The surface we are covering lies where a helix meets a set of strands, an aromatic and aliphatic patch with polar side chains around it. It belongs to the constitutive methylated-DNA--protein-cysteine methyltransferase from Atribacterota.

Here is the target: MRKSNSFFYSFLSTPLGTAIIGWQNDLLAAFVLPQPTLEEAFQYLQSYHLPHHDSFILETKLPWLDLSDKVNAYFSGEKVAFSEPIIINQFPNYTRQILDITKNIPWGEVKTYQQVAQLSSQKRAYRAVGQALHRNPIPLIIPCHRVIAKNSLGGFGYGLNWKLRLLTLENIHL

And here is our starting minibinder, 70 residues long: SIEEELEEFMRLLEKYQRKLKELEEELEELEEEEEEEDEEEIDELKNRRAMVKSFIKYLREKIKELKAML

Here is the predicted structure of the unmutated complex.
Amino acid sequence: MRKSNSFFYSFLSTPLGTAIIGWQNDLLAAFVLPQPTLEEAFQYLQSYHLPHHDSFILETKLPWLDLSDKVNAYFSGEKVAFSEPIIINQFPNYTRQILDITKNIPWGEVKTYQQVAQLSSQKRAYRAVGQALHRNPIPLIIPCHRVIAKNSLGGFGYGLNWKLRLLTLENIHL
Amino acid sequence: SIEEELEEFMRLLEKYQRKLKELEEELEELEEEEEEEDEEEIDELKNRRAMVKSFIKYLREKIKELKAML
Repeated sequence: MRKSNSFFYSFLSTPLGTAIIGWQNDLLAAFVLPQPTLEEAFQYLQSYHLPHHDSFILETKLPWLDLSDKVNAYFSGEKVAFSEPIIINQFPNYTRQILDITKNIPWGEVKTYQQVAQLSSQKRAYRAVGQALHRNPIPLIIPCHRVIAKNSLGGFGYGLNWKLRLLTLENIHL
Repeated sequence: SIEEELEEFMRLLEKYQRKLKELEEELEELEEEEEEEDEEEIDELKNRRAMVKSFIKYLREKIKELKAML
């Protein structure tokens, strides 16, 4: 029986605090970077533009048996690749395109906003790339922290301290 | 400590129970007015209510678990 309108989420303890994993129809729909408190993590989840849902359900069992361990390995400094299927169909086509391009940037590598734009249908729309990345509800798994400006870090929805932390975990020194 | 954690969860439960009451009151007012232009706002508030309800449920379960550990 399909439960296409239920959004599920789970709190995850990490070395850096409480994260949240959210999903719908066994597709990854949200990730909240570790926060000092459970409430702060929940507030980030509330701020996301999530897929349409009629119900919002806390669930302790994830659809992916190893995702919890992979997240904790990443925050312990290990090289990790995330291949879980995602849902981002709540976004317009251009935003989805930018998120898909960004998902393919490997651990330990970066691209500029210009380089991401060059891979998209709007090759000169650098500002639009940044706007699309700001909407990302699945940071880390869609690695928007790996997109930087030519002469600076650029922006990040969790602030630049978090962006630096993620880049440092991946041995990227700018 | 377990006691400190219990106190924090109890504080959060009270806070979010108040948030839920405010949301339910706001929804009741908007639904009573039956204004066509409020439909999107009502849907947004219903989503927030669902999220707050789920968090309250989690807080209640954690409080129960922590009390059992004392």

All structures, and the effect of every swap, are computed rather than measured.

The binder's first helix lays F9 against target L38 and gathers L12, K15 and Y16 around target E39. Its second helix spreads M51, S54, F55 and Y58 across the target's helix and strands. Each step starts from the best design so far, which we call the parent.

## Step 1: M51L and S54L

With M51L and S54L, we likely have a far poorer binder than the parent. In the parent, M51 rests against target L45, Q46 and F56, while S54 hydrogen-bonds to target Y9. The variant cannot be placed reliably. Leucine cannot make serine's bond and may crowd its site, but we cannot separate the two swaps. The parent stays.

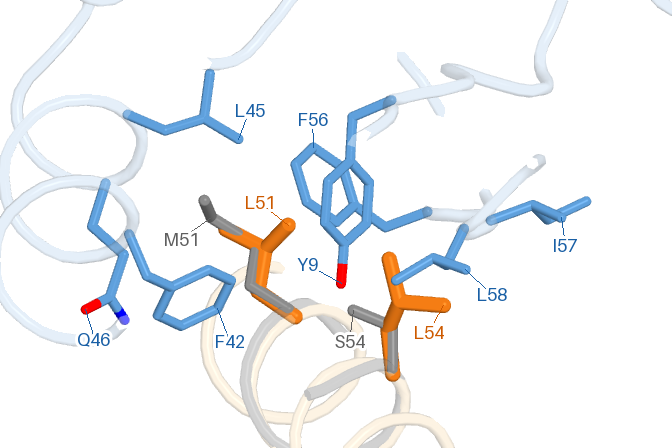
M51L and S54L laid onto the parent's pose near target Y9, L45, Q46 and F56, with old side chains gray, new ones orange and target residues blue. Throughout, dashed lines are the polar contacts of just the one model drawn; the text counts only contacts that most of the models share.

## Step 2: K15H

The predicted grip of the K15H variant loosens. Lysine forms a salt bridge with target E39, whereas histidine, shorter and mostly uncharged, finds no lasting partner. Binder S54 gains a hydrogen bond to the backbone of target F56, apparently too little to compensate, so we keep lysine.

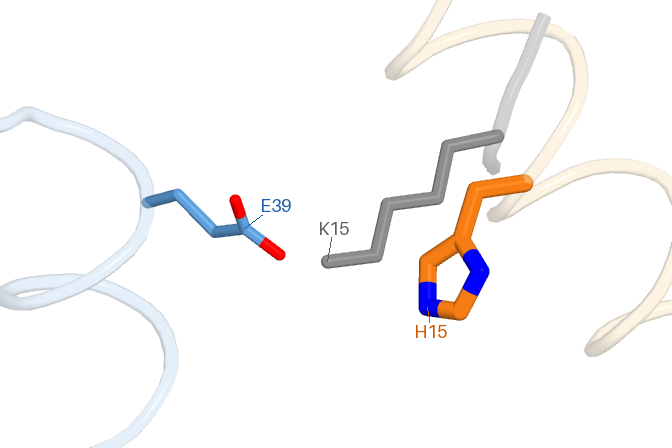
K15H beside target E39.

## Step 3: Y16W and Y58F

Bearing Y16W and Y58F, the binder is predicted to bind more strongly. Tryptophan preserves tyrosine's hydrogen bond to target E39 and its contact with F42, and the larger ring also reaches target Q43 and Q46. Binder F58 meets target F11, L38 and L58, just as tyrosine does. Broader coverage of the helix may help, as may removing a hydroxyl from greasy surroundings. Both swaps enter the new parent.

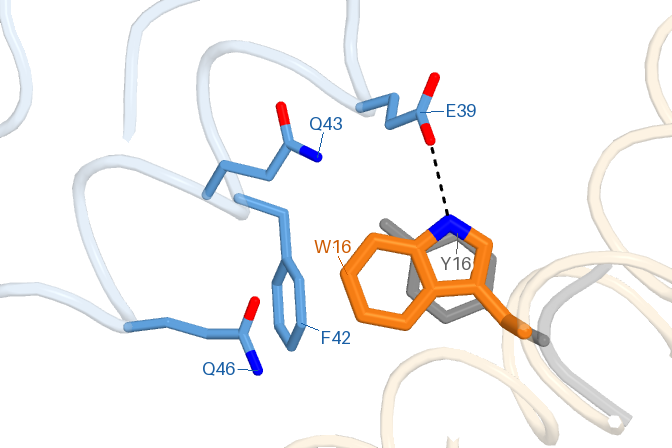
Y16W with target E39, F42, Q43 and Q46.

## Step 4: L12N

The L12N variant is one to drop, as it is expected to bind worse. Asparagine still touches target E39, but binder F9 loses target L38. New hydrogen bonds, from binder D43 and N47 to target H52 and H53 respectively, do not rescue it. Perhaps leucine's nonpolar bulk helps seat the first helix.

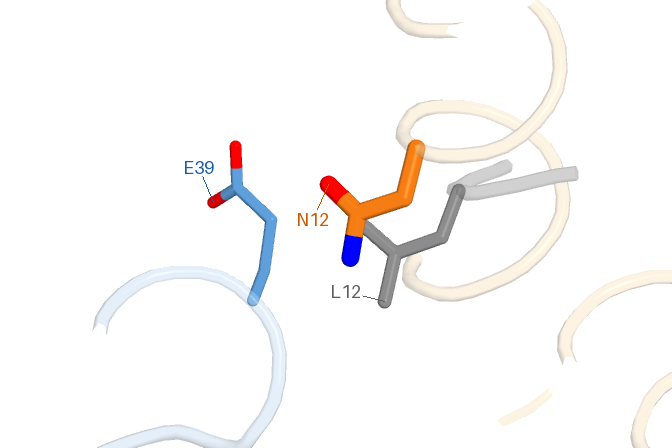
L12N next to target E39.

## Step 5: L12K and M51L

Put L12K and M51L in the binder, and it likely binds far worse than the parent. Leucine at position 12 leans on target E39, while lysine only grazes it, despite the opposite charge. Binder L51 retains methionine's neighbours and adds target Y9 and F42, so more contact need not mean a better design. Either swap could be responsible, and we take neither.

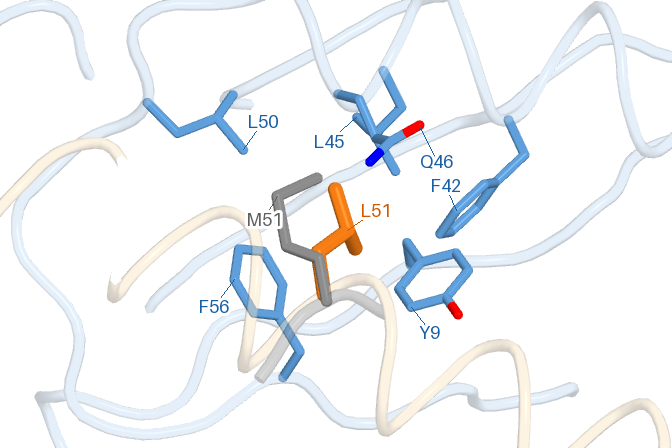
M51L among target Y9, F42, L45, Q46, L50 and F56.

## Step 6: R48K

With R48K, the modelled grip neither tightens nor loosens appreciably. Arginine only brushes target Q46, and lysine keeps the charge while making no persistent contact. There seems to be little at stake here, and the parent stands.

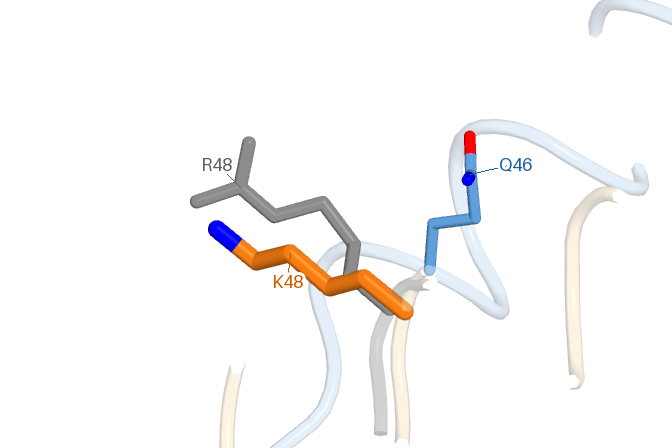
R48K near target Q46.

## Step 7: W16Y and E33I

Carrying W16Y and E33I, the binder is predicted to bind less strongly. Tyrosine holds on to target E39 and F42 but gives up Q43 and Q46. Binder position 33 stays clear of the target with either side chain. That points toward the value of tryptophan's larger ring, although E33I could affect the binder's own helix. We keep the parent.

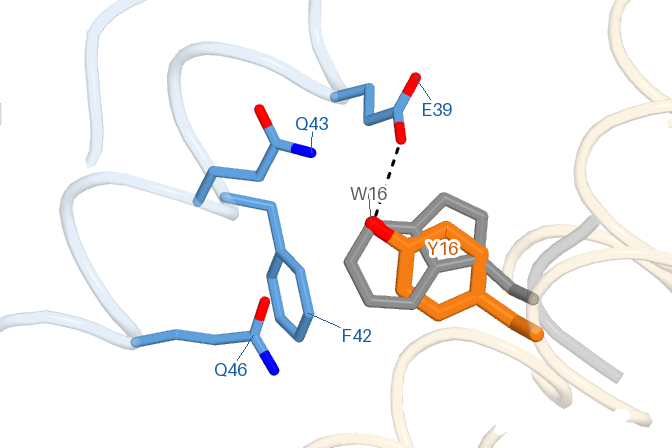
W16Y with target E39, F42, Q43 and Q46.

## Step 8: F55Y

The F55Y variant goes out, with far worse computed binding. Either ring lies against target F11 and F42, though binder F9 now loses target L38. The contacts hardly explain so large a fall. One possibility is that the added hydroxyl is costly to bury among these aromatic residues.

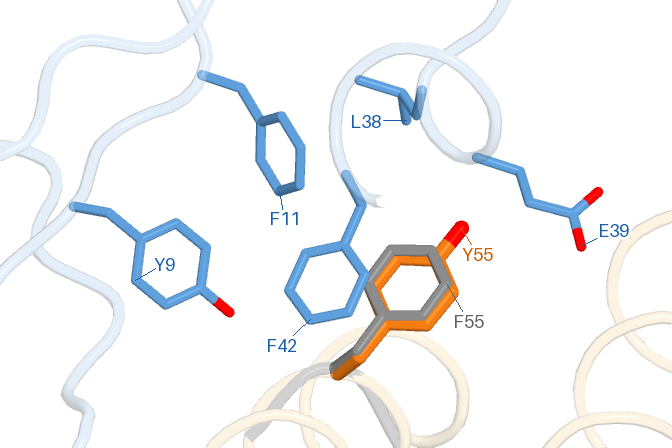
F55Y amid target Y9, F11, L38, E39 and F42.

## Step 9: F58E

F58E likely makes a far poorer binder than the parent. Phenylalanine sits against target F11, L38 and L58. Glutamate still reaches target F11 and L58, while L38 now meets binder F55. The probable cost is a negative charge pushed into a hydrophobic patch, and we leave this swap behind.

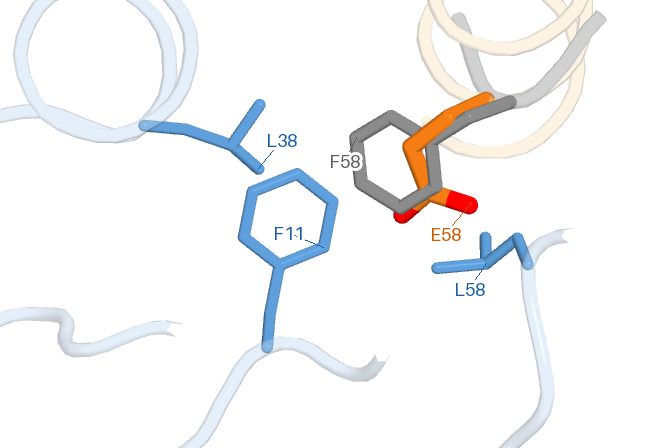
F58E facing target F11, L38 and L58.

## Step 10: F58L

The predicted grip of the F58L variant is about unchanged. Like glutamate, leucine retains target F11 and L58 and loses L38; binder F55 also slips off target F11. The comparison suggests that nonpolar character matters more at this position than a ring or the reach to target L38. With nothing gained, F58 stays.

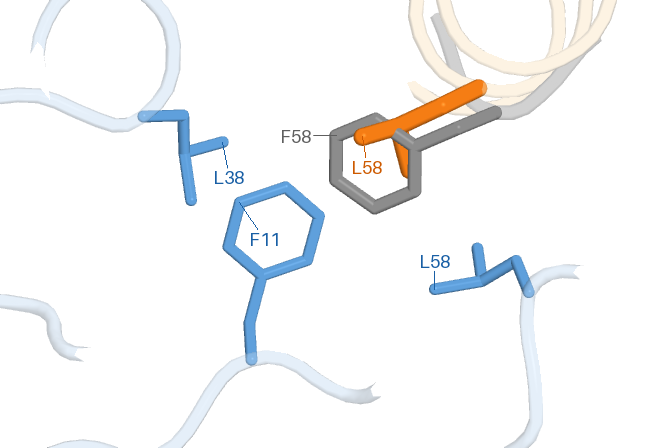
F58L facing target F11, L38 and L58.

## Step 11: S54T and F55I

Bearing S54T and F55I, the binder is expected to bind much less strongly. The parent's S54 bonds to target Y9, and its F55 nestles against target F11 and F42. The variant has no trustworthy placement from which to read contacts. Both new side chains branch close to the backbone, which could strain the helix or its fit. Neither goes forward.

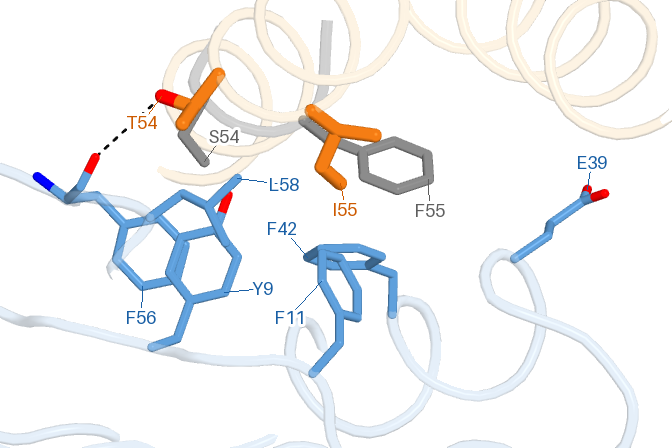
S54T and F55I with target Y9, F11, F42 and F56.

## Step 12: F9V and F55M

The variant with F9V and F55M is a discard, predicted to bind far worse. The smaller valine loses phenylalanine's contact with target L38. Methionine keeps target F42 but trades F11 for L38. Binder L12 and W16 also lose target E39 and Q43 respectively, suggesting that the first helix sits less snugly. We cannot divide the blame between the swaps.

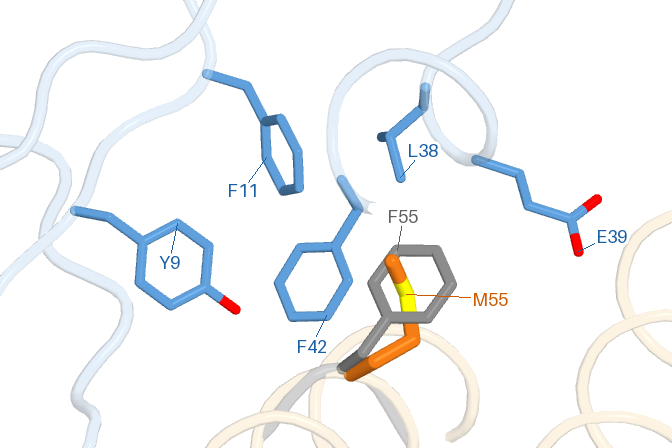
F55M amid target Y9, F11, L38, E39 and F42.

## Step 13: A50R

A50R likely gives a better binder than the parent. Alanine scarcely reaches target F56. Arginine extends to a target loop, hydrogen-bonding to the backbone of H53 and lying along D54, whose acidity may suit its charge. Binder M51 also picks up target F42, and binder S54 bonds to the backbone of target F56. The new hold on the loop plausibly explains the gain, and this becomes our parent.

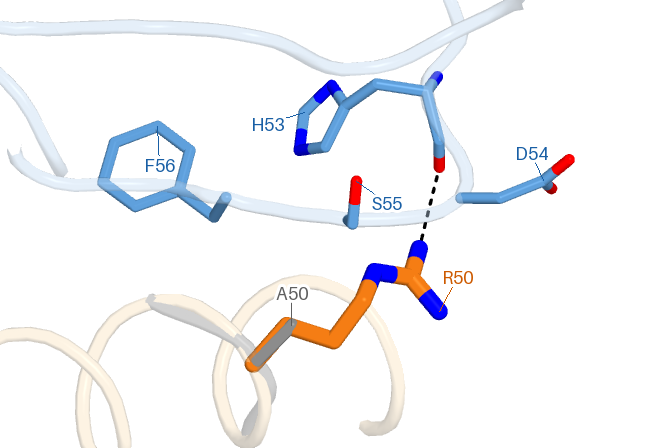
A50R alongside target H53, D54, S55 and F56.

## Step 14: S54Q

With S54Q, the computed grip loosens. Glutamine still touches target Y9 and F56 but forfeits serine's hydrogen bonds to both. Binder F9 and F55 lose target L38 and F11 respectively, although binder R48 and M51 gain contacts. The longer side chain probably fits poorly where serine bonds at close range, so we retain S54.

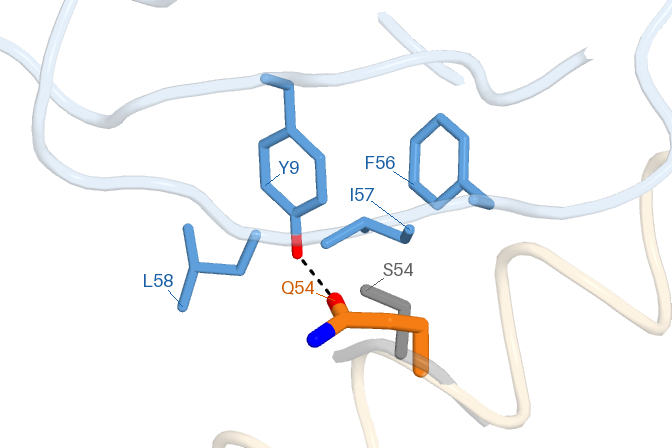
S54Q beside target Y9, F56, I57 and L58.

## Step 15: E14R and R48D

The variant with E14R and R48D brings no real predicted gain or loss. Binder position 14 has no stable target contact before or after, and aspartate gives up only arginine's glancing touch on target Q46. Both charge reversals appear to lie outside the working interface, and we stay with the parent.

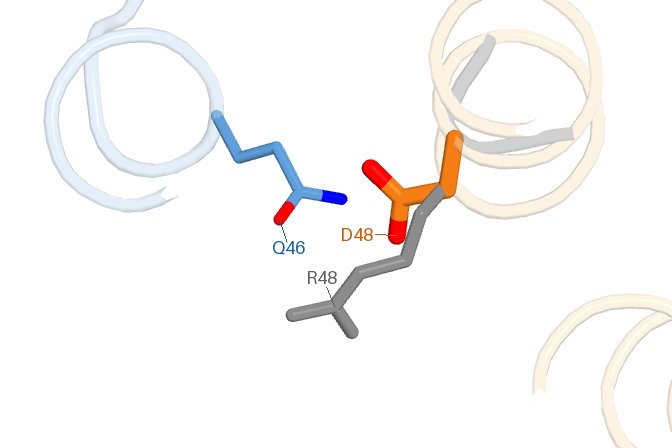
R48D near target Q46.

## What this target wants

Our best design comes from step 13. It carries Y16W, A50R and Y58F, and is predicted to bind far better than the start, with a confidently modelled interface.

Its sequence is: SIEEELEEFMRLLEKWQRKLKELEEELEELEEEEEEEDEEEIDELKNRRRMVKSFIKFLREKIKELKAML

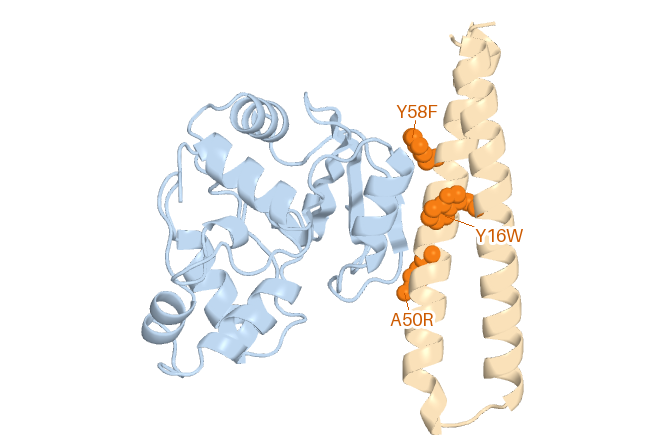
The final complex, with the target pale blue, the binder pale orange and side chains that differ from the start as orange spheres.

On the binder's first helix, the predictions favor surrounding target E39 with a nonpolar L12, a positive K15 and a broad, hydrogen-bonding W16, while binder F9 covers target L38.

On the second helix, they favor a long R50 reaching the target's loop and a small S54 bonding to its strands. Binder position 55 does best as phenylalanine, against target F11 and F42, while position 58 accepts phenylalanine or leucine. Methionine remains the safer choice at 51, although leucine is never tried there alone.

The predictions argue against a negative charge at binder position 58, a hydroxyl on the ring at 55, extra bulk at 54, a polar residue at 12, and losing the salt bridge at 15. They appear largely indifferent to the charges tried at 14 and 48.